Design review: a nanobody against an ANTAR domain-containing protein from Nocardioides

The target was an ANTAR domain-containing protein from Nocardioides, and the sequence used may be only one domain of it. The binder was a nanobody of 125 residues, which met the target mainly through its three variable loops, CDR1, CDR2 and CDR3. Both chains were numbered sequentially as shown here.

Target sequence: MAIINEKSAADLETVNTQLQRALDSRVVLEQAKGIVANAGEVNVRDAFVLLRHYARDHGRKLTDVAAEVVSRDLRSTTVLEHARARLS
Starting design of the binder: QVQLVESGGGSVQAGGSLRLSCAASGRTGGVEVMAWFRQAPGKERENVAVIFRSGILTYYAESVKGRFTISRDNAKNTVYLQMNSLKPEDTAVYYCAAEDIDPLRNRPEDDFDYWGQGTQVTVSS

The predicted pose of the binder on its target:
Amino acid sequence: MAIINEKSAADLETVNTQLQRALDSRVVLEQAKGIVANAGEVNVRDAFVLLRHYARDHGRKLTDVAAEVVSRDLRSTTVLEHARARLS
Amino acid sequence: QVQLVESGGGSVQAGGSLRLSCAASGRTGGVEVMAWFRQAPGKERENVAVIFRSGILTYYAESVKGRFTISRDNAKNTVYLQMNSLKPEDTAVYYCAAEDIDPLRNRPEDDFDYWGQGTQVTVSS
């Protein structure tokens, strides 16, 4: 009983942690979309596509790129300029 | 869910002009980006021009800058490529493509969800 109860509690904690990380990642993505949209004077839908293209072309997770935009480790102007460079 | 039909291709002499059209039909409300690609014989397909839904953000391959203009009529769900000062190197099949903004379509390899059948452009010396 104790071993089964400990496993069930660990499973629930694991699921809760995964859900919280997914929610946090969505908030960060919405923040990054807002930053890029404002910098590029475009709507958030276009900004999402710009972020998605940057992430794909650099082989990176979209949520990691978004986090770097929010932290300013990646400038929003770099994301905007990347769209121009995609066609060079 | 979205069909793309290109038109306007044909044969022209070097220095001439052509205007391509791409009509989108179906469930187009999620289509945020439209683009033109081309593929010459024996070469990989390359992106030529991109336009976002607002029509303000446009991007061009360096080889066509100043000669080609992409534009969009959202009321008609149609994208255009005005091709001026054509060169024999522009000879290719030109494809229209569209990207849906569905947040669940995060595929690492594909930018564009829908493709047209292509239209041939041939530029003679």

All structures and binding outcomes below were computed, not measured, and any of them could be mistaken.

The starting design sat across a mostly helical face of the target. That face mixed greasy residues (Val49, Leu50, Leu87) with many charged ones, chiefly arginines (Arg45, Arg52, Arg56, Arg86) and one nearby acid, Asp46. In CDR1, the binder's Glu32 formed a salt bridge with target Arg45 but also lay near Asp46, while Val33 rested on Val49. In CDR2, Val50 and Tyr59 covered the area around Leu87, and Phe52 and Leu57 shared Leu50. Framework residue Asn47 also touched Leu87. In CDR3, Glu99 and Asp111 paired with target arginines, and Ile101 sat against Arg45 and Phe48.

Each variant was built on the baseline, meaning the best design up to that point. A variant predicted to bind better became the new baseline; any other was set aside.

1. The first variant put glycine in place of Asn106 in CDR3. Asn106 made only light contact with target Arg52 and Arg56. If I had to sum up this replacement in a word, it would be worse, by prediction, and the starting design remained the baseline. The variant's own interface could not be modelled with confidence, so its new contacts are unknown. One possible reason is that glycine has no side chain to offer the two arginines and leaves the loop more flexible.

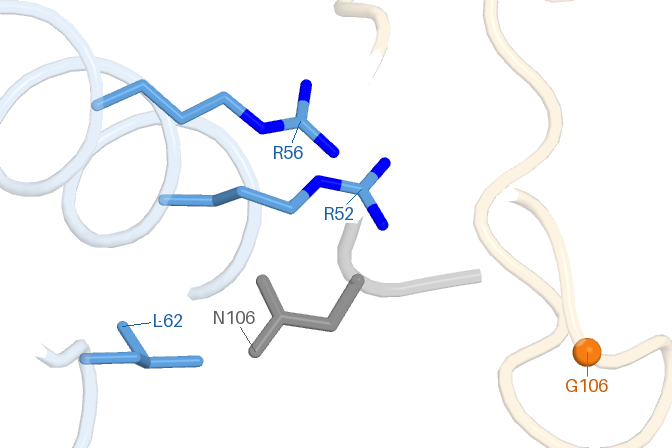
Glycine in place of Asn106, laid onto the earlier design's pose, with the old side chain in gray, the new one in orange and target Arg52, Arg56 and Leu62 in blue. Dashes in these pictures mark polar contacts in a single prediction; the text follows the consensus of the predictions, so the two can differ.

2. Next came isoleucine in place of Glu99, another CDR3 residue. Glu99 formed salt bridges with target Arg52 and Arg56 and a hydrogen bond to His53. With isoleucine there, the interaction with the target was predicted to be severely undermined. No reliable set of new contacts emerged. The likely reason is charge: isoleucine is greasy and neutral, so it cannot pair with the arginines.

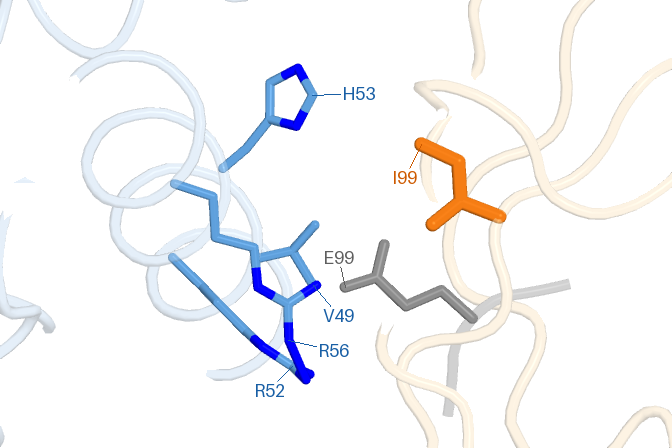
Isoleucine in place of Glu99, shown with target Val49, Arg52, His53 and Arg56.

3. This variant carried two replacements: tryptophan in place of Tyr59 in CDR2, and valine in place of Ile101 in CDR3. Tyr59 lay against target Ala83, Arg84 and Leu87, while Ile101 covered Arg45 and Phe48. Introduced together, they were a large predicted setback for binding. The model gave no trustworthy picture of either new side chain. Tryptophan is bulkier than tyrosine and valine is smaller than isoleucine, so either contact may have fitted less well, but the pair cannot be separated.

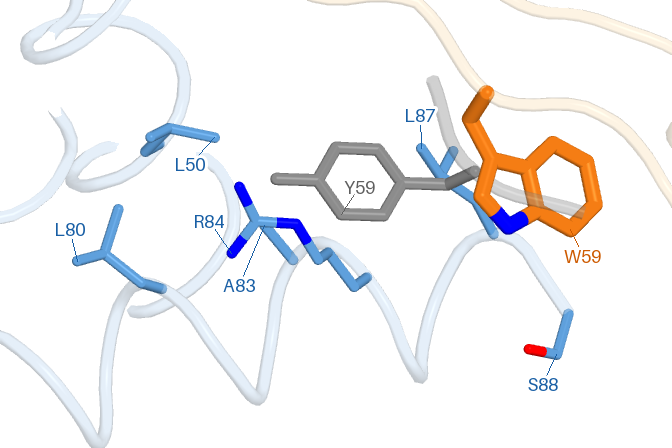
Tryptophan in place of Tyr59, shown with target Leu50, Leu80, Ala83, Arg84, Leu87 and Ser88.

4. Here threonine stood in place of Ser54 in CDR2, a residue that only grazed target Asp46. The predicted classification was affinity-reducing, and strongly so. The new contacts could not be read with confidence. Threonine keeps serine's hydroxyl and adds a methyl group, so crowding is a possible cause, though such a light starting contact does not explain so large a loss.

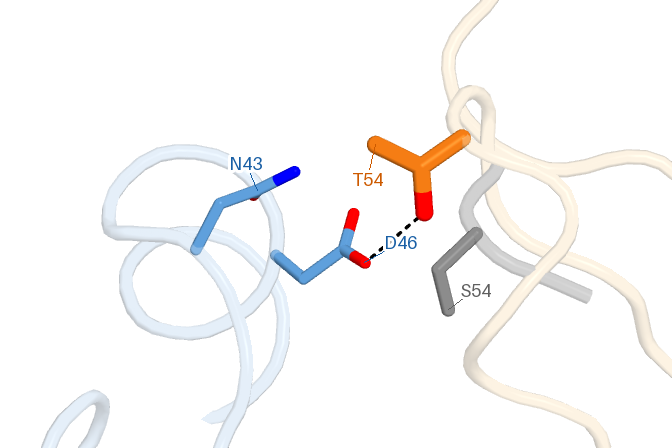
Threonine in place of Ser54, shown with target Asn43 and Asp46.

5. The fifth variant had glutamate in place of Ile101, which sat against target Arg45 and Phe48. Basically, this replacement pushed predicted binding sharply downward. How glutamate would sit remained unclear. A negative charge might have been expected to suit Arg45, but glutamate is a poor match for the greasy ring of Phe48, and that may have mattered more.

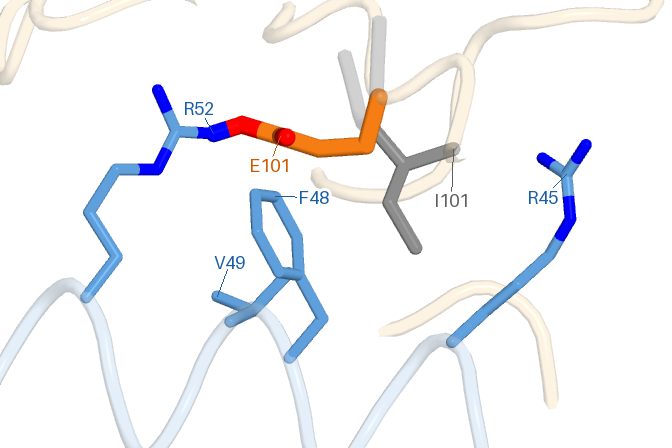
Glutamate in place of Ile101, shown with target Arg45, Phe48, Val49 and Arg52.

6. Two replacements were made together: valine in place of Ile56 in CDR2, and tyrosine in place of Asp110 in CDR3. Ile56 had no steady contact with the target, while the backbone of Asp110 made a hydrogen bond to target Arg56. The predicted verdict for binding was a large impairment. Neither new residue could be placed reliably. Tyrosine is much larger than aspartate and lacks its negative charge, which may have disturbed the loop near Arg56, but the valine cannot be ruled out as a contributor.

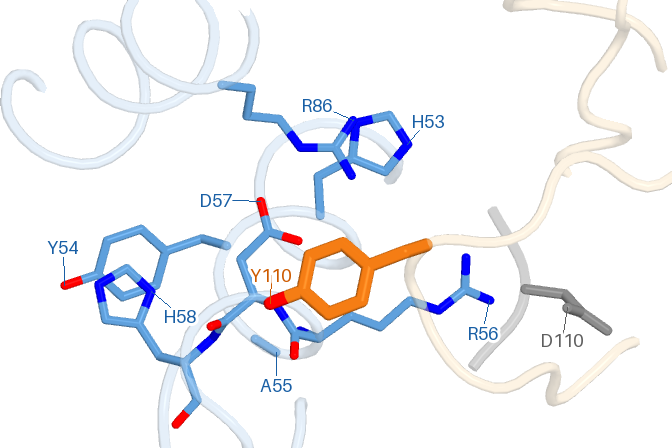
Tyrosine in place of Asp110, laid onto the earlier design's pose, with target His53, Tyr54, Ala55, Arg56, Asp57, His58 and Arg86.

7. Position 99 came up again, this time with glycine in place of Glu99 and its salt bridges to target Arg52 and Arg56. In a word, the predicted result was worse, and by a wide margin. The new interface was too uncertain to describe. Glycine, like isoleucine before it, carries no negative charge, so both results fit a need for an acid facing these arginines.

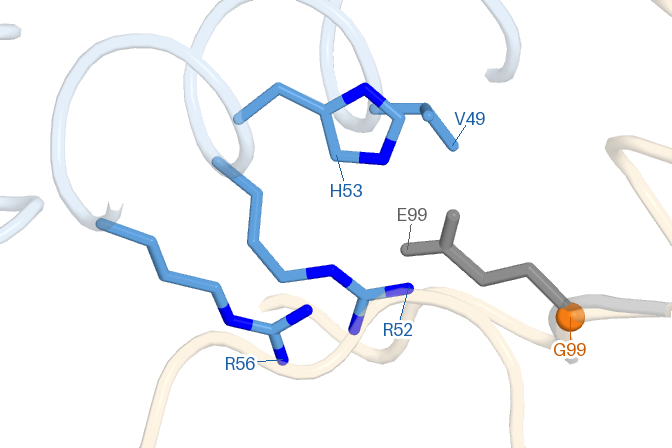
Glycine in place of Glu99, laid onto the earlier design's pose, with target Val49, Arg52, His53 and Arg56.

8. This variant combined phenylalanine in place of Tyr59 with methionine in place of Asp100. Tyr59 covered target Ala83, Arg84 and Leu87, and the backbone of Asp100 made a hydrogen bond to Arg52. With both in place, the interaction was predicted to be undermined. The resulting contacts were not resolved. Phenylalanine keeps the aromatic ring but loses the hydroxyl, and methionine removes a negative charge close to an arginine; either could have contributed.

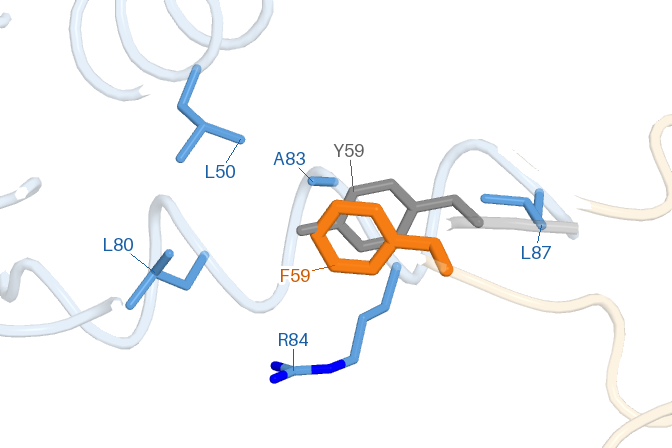
Phenylalanine in place of Tyr59, shown with target Leu50, Leu80, Ala83, Arg84 and Leu87.

9. Serine in place of Leu57 in CDR2 was paired with glutamate in place of Arg107 in CDR3. Leu57 rested on target Val42 and Leu50, and the backbone of Arg107 made a hydrogen bond to Arg56. Introduced into this binder, the pair was a major setback for predicted binding. No dependable new contacts could be listed. Serine is small and polar, so it would cover Val42 and Leu50 less well than leucine, but the share due to the glutamate is unknown.

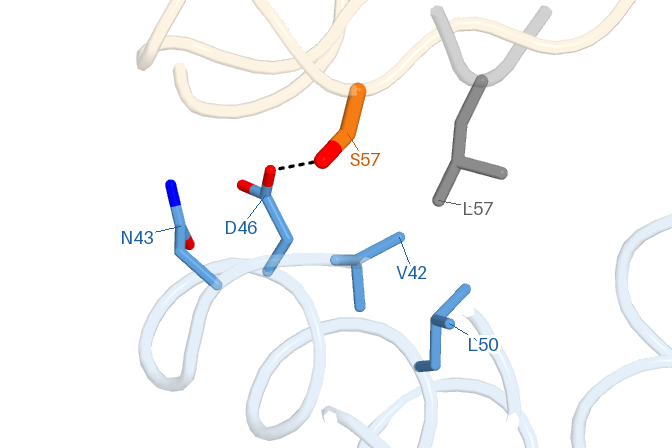
Serine in place of Leu57, shown with target Val42, Asn43, Asp46 and Leu50.

10. Glutamine took the place of Arg105 in CDR3, a residue in only slight contact with target Arg56. The predicted classification was affinity-reducing, with a large effect. The modelled interface was again too unsure to interpret. Glutamine gives up arginine's positive charge, yet the neighboring target residue is itself positive, so the contacts do not explain this loss.

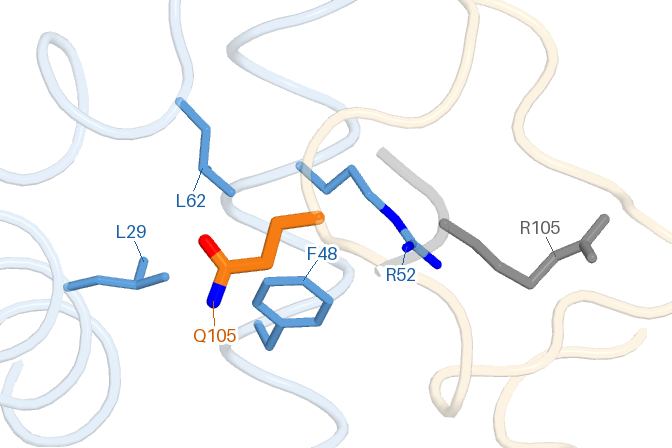
Glutamine in place of Arg105, laid onto the earlier design's pose, with target Leu29, Phe48, Arg52 and Leu62.

11. Two prolines were introduced together, one in place of Val33 in CDR1 and one in place of Val50 in CDR2. Val33 touched target Val49, and Val50 touched Leu87. Basically, the pair pushed predicted binding far downward. Where the prolines would lie was not settled. Proline is rigid and cannot donate a backbone hydrogen bond, so one or both may have disturbed the binder's own fold.

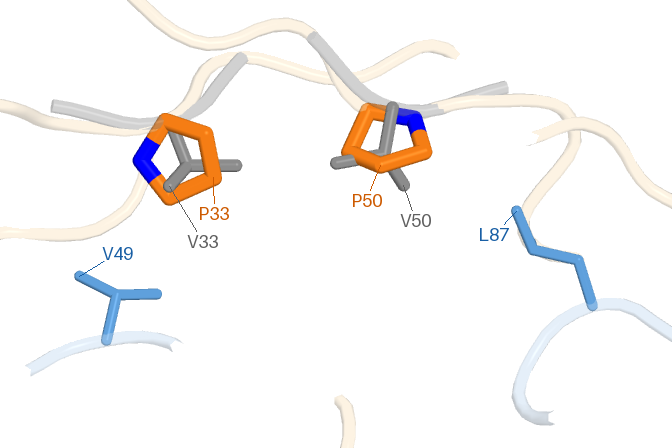
Proline in place of Val50 and of Val33, laid onto the earlier design's pose, with target Val49 and Leu87.

12. Tyrosine in place of Ile101 was the next replacement, at the CDR3 position resting on target Arg45 and Phe48. The predicted verdict was a large impairment. Tyrosine's contacts could not be assigned with confidence. It is bigger than isoleucine and carries a polar hydroxyl, so it may not have suited the space that isoleucine filled.

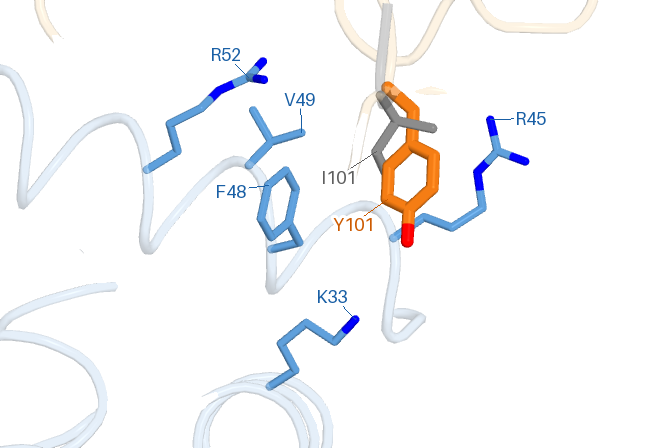
Tyrosine in place of Ile101, shown with target Lys33, Arg45, Phe48, Val49 and Arg52.

13. Aspartate in place of Ser54 was combined with leucine in place of Asp111. Ser54 made slight contact with target Asp46, while Asp111 formed salt bridges with Arg56 and Arg86 and lay near the like charge of Asp57. Summed up in a word, the prediction was worse, and heavily so. The new arrangement could not be modelled dependably. Aspartate would bring a second negative charge toward Asp46, and leucine cannot pair with arginines; both changes look unfavorable, but their effects were not separated.

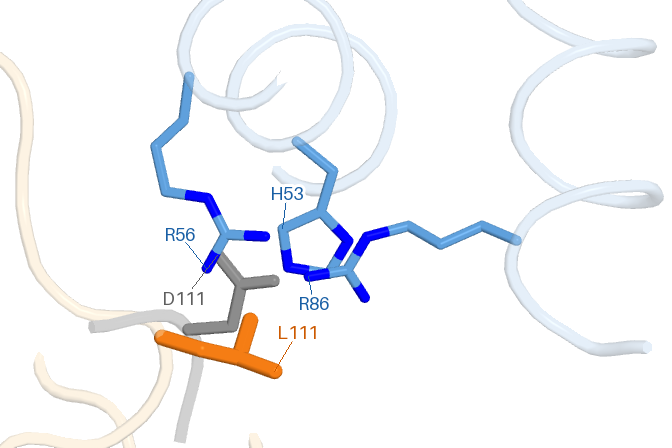
Leucine in place of Asp111, shown with target His53, Arg56 and Arg86.

14. Tryptophan stood in place of Pro108 in CDR3, where the proline just brushed target Arg56. With tryptophan there, the interaction was predicted to be badly undermined. Its new surroundings remained uncertain. Tryptophan is far larger than proline and lacks its rigidity, so it may have forced the loop to shift.

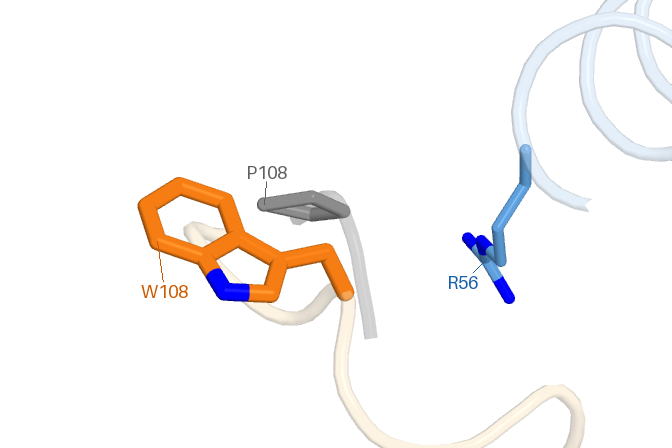
Tryptophan in place of Pro108, shown with target Arg56.

15. This variant had aspartate in place of Gly29 in CDR1 and glutamate in place of Arg53 in CDR2. Gly29 had no steady contact with the target, and Arg53 lay close to the like charge of target Arg45. Introduced together, they were a predicted improvement for binding, and both were carried into the new baseline. The backbone of Asp29 now made a hydrogen bond to Arg45. Glu53 made hydrogen bonds to Asn43 through its side chain and to Asp46 through its backbone, although its charge lay near that of Asp46. Removing a positive charge from beside Arg45 probably helped, but the two replacements were not tested apart.

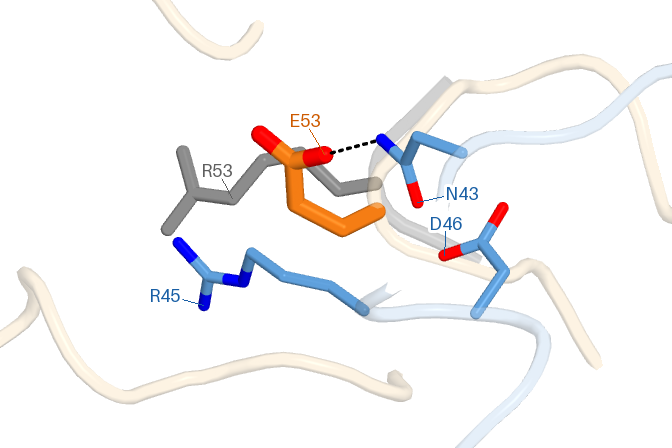
Glutamate in place of Arg53, shown with target Asn43, Arg45 and Asp46.

16. On this new baseline, glycine was again put in place of Asn106, which now touched only target Arg56, and lightly. The predicted classification was affinity-reducing. Gly106 had no steady contact with the target, while the binder's Pro103 gained one with Arg52. Losing the asparagine side chain may have cost more than that new contact returned, in line with the same replacement on the starting design.

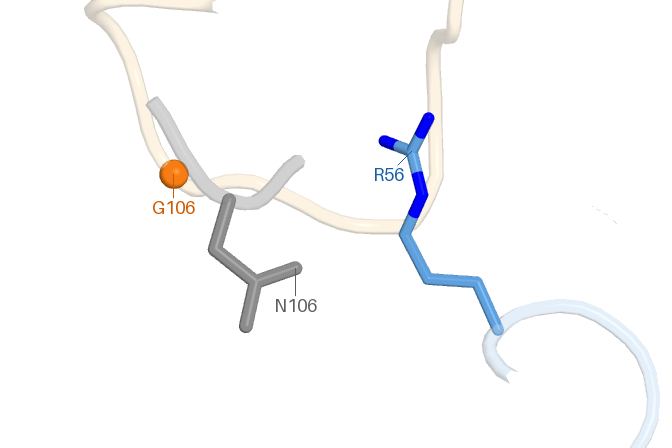
Glycine in place of Asn106 in the newer baseline, shown with target Arg56.

17. Tyrosine in place of Phe52 in CDR2 was then combined with glycine in place of Asn106. Phe52 lay against target Asp46, Val49 and Leu50, and Asn106 grazed Arg56. Basically, the pair pushed predicted binding downward. Tyr52 kept all three of phenylalanine's contacts, Gly106 had none that held, and the side chain of Tyr59 gained a hydrogen bond to the backbone of Leu80. Because the glycine alone was also predicted to be worse, the tyrosine's own effect remains unknown.

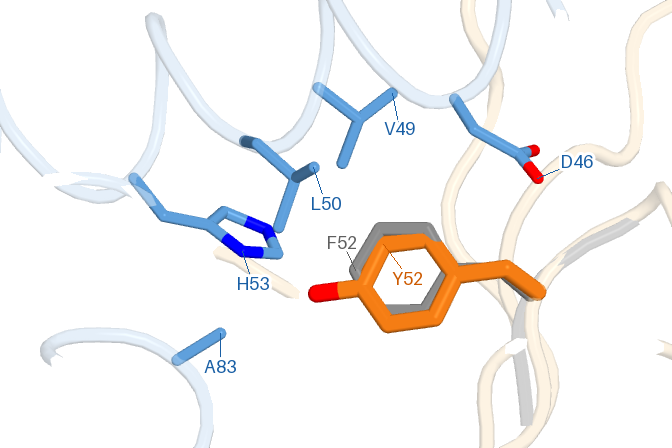
Tyrosine in place of Phe52, shown with target Asp46, Val49, Leu50, His53 and Ala83.

18. Threonine took the place of Glu32 in CDR1. Glu32 touched target Arg45 and Val49, formed a salt bridge with Arg45 and a hydrogen bond to the backbone of Asp46, and sat near the like charge of Asp46. The predicted verdict was improvement, and threonine joined the baseline. Thr32 touched only Arg45, but the binder's Glu53 took up a salt bridge with that arginine. Ser54 gained a backbone hydrogen bond to Asp46, and Tyr59 a side-chain one to the backbone of Leu80. Relief of the repulsion between Glu32 and Asp46 is a likely reason.

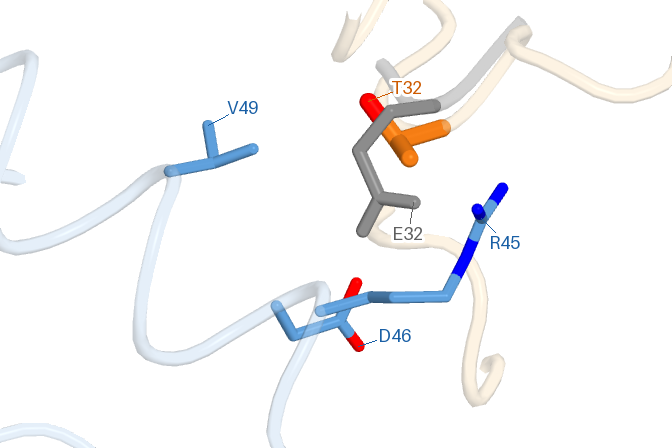
Threonine in place of Glu32, shown with target Arg45, Asp46 and Val49.

19. The last variant put glutamine in place of Thr32 and valine in place of Ile56. Thr32 rested on target Arg45, and Ile56 lightly touched Gly40 and Glu41. In this binder the pair was a large predicted setback. Gln32 touched both Arg45 and Val49, but Val56 had no steady contact, and Asp29 lost its backbone hydrogen bond to Arg45. Glutamine's greater length may have disturbed CDR1, though the valine could share the blame.

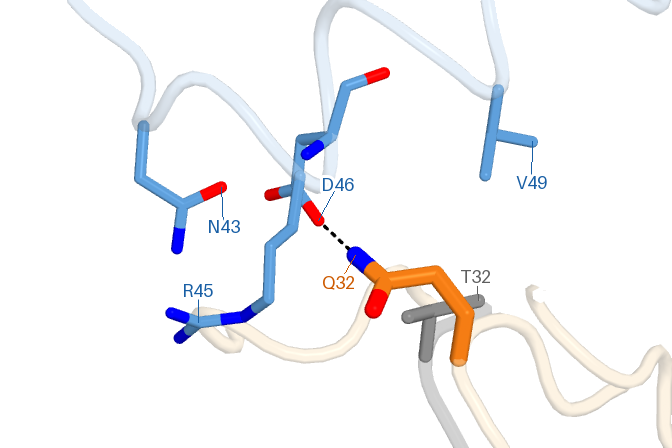
Glutamine in place of Thr32, shown with target Asn43, Arg45, Asp46 and Val49.

The best design overall was therefore the starting nanobody with Asp29, Thr32 and Glu53. It was predicted to bind far better than the starting design, with moderate confidence in its modelled interface.

Final design of the binder: QVQLVESGGGSVQAGGSLRLSCAASGRTDGVTVMAWFRQAPGKERENVAVIFESGILTYYAESVKGRFTISRDNAKNTVYLQMNSLKPEDTAVYYCAAEDIDPLRNRPEDDFDYWGQGTQVTVSS

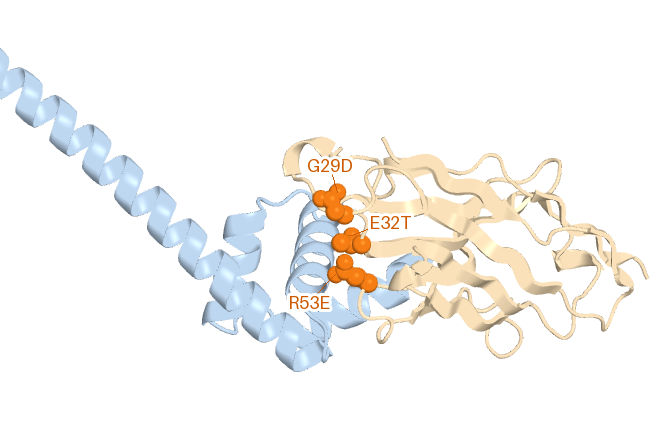
The whole final complex, with the target in pale blue, the binder in pale orange and the side chains that differ from the start as orange spheres.

What the predictions favored for this target was a binder that matched its charges closely and kept its greasy contacts compact. Around target Arg45 and Asp46, they favored Glu53 together with Asp29, and then a small, neutral threonine at position 32 instead of a second nearby acid. A positive charge at position 53 was best avoided, although its cost was never isolated from the change at 29.

In CDR3, Glu99 was the clearest requirement: facing Arg52 and Arg56, it could be replaced by neither isoleucine nor glycine. Asp111 probably played a similar part with Arg56 and Arg86, but it was tested only alongside another replacement. Ile101 was best kept, since glutamate and tyrosine each failed alone in the predictions, and valine failed in a pair. Asn106 was favored over glycine on both baselines where it was tested.

For the greasy patches, the designs relied on Val33 against Val49, Val50 and Tyr59 near Leu87, and Phe52 and Leu57 around Leu50. Paired tests gave reason for caution about proline at 33 and 50, serine at 57, and tryptophan or phenylalanine at 59, without proving any one of them harmful. Light contact did not mean freedom to change: threonine at 54, glutamine at 105 and tryptophan at 108 each brought a large predicted loss. The predictions favored leaving those positions alone and looking for gains where like charges still met, as Glu53 and Asp46 did in the final design.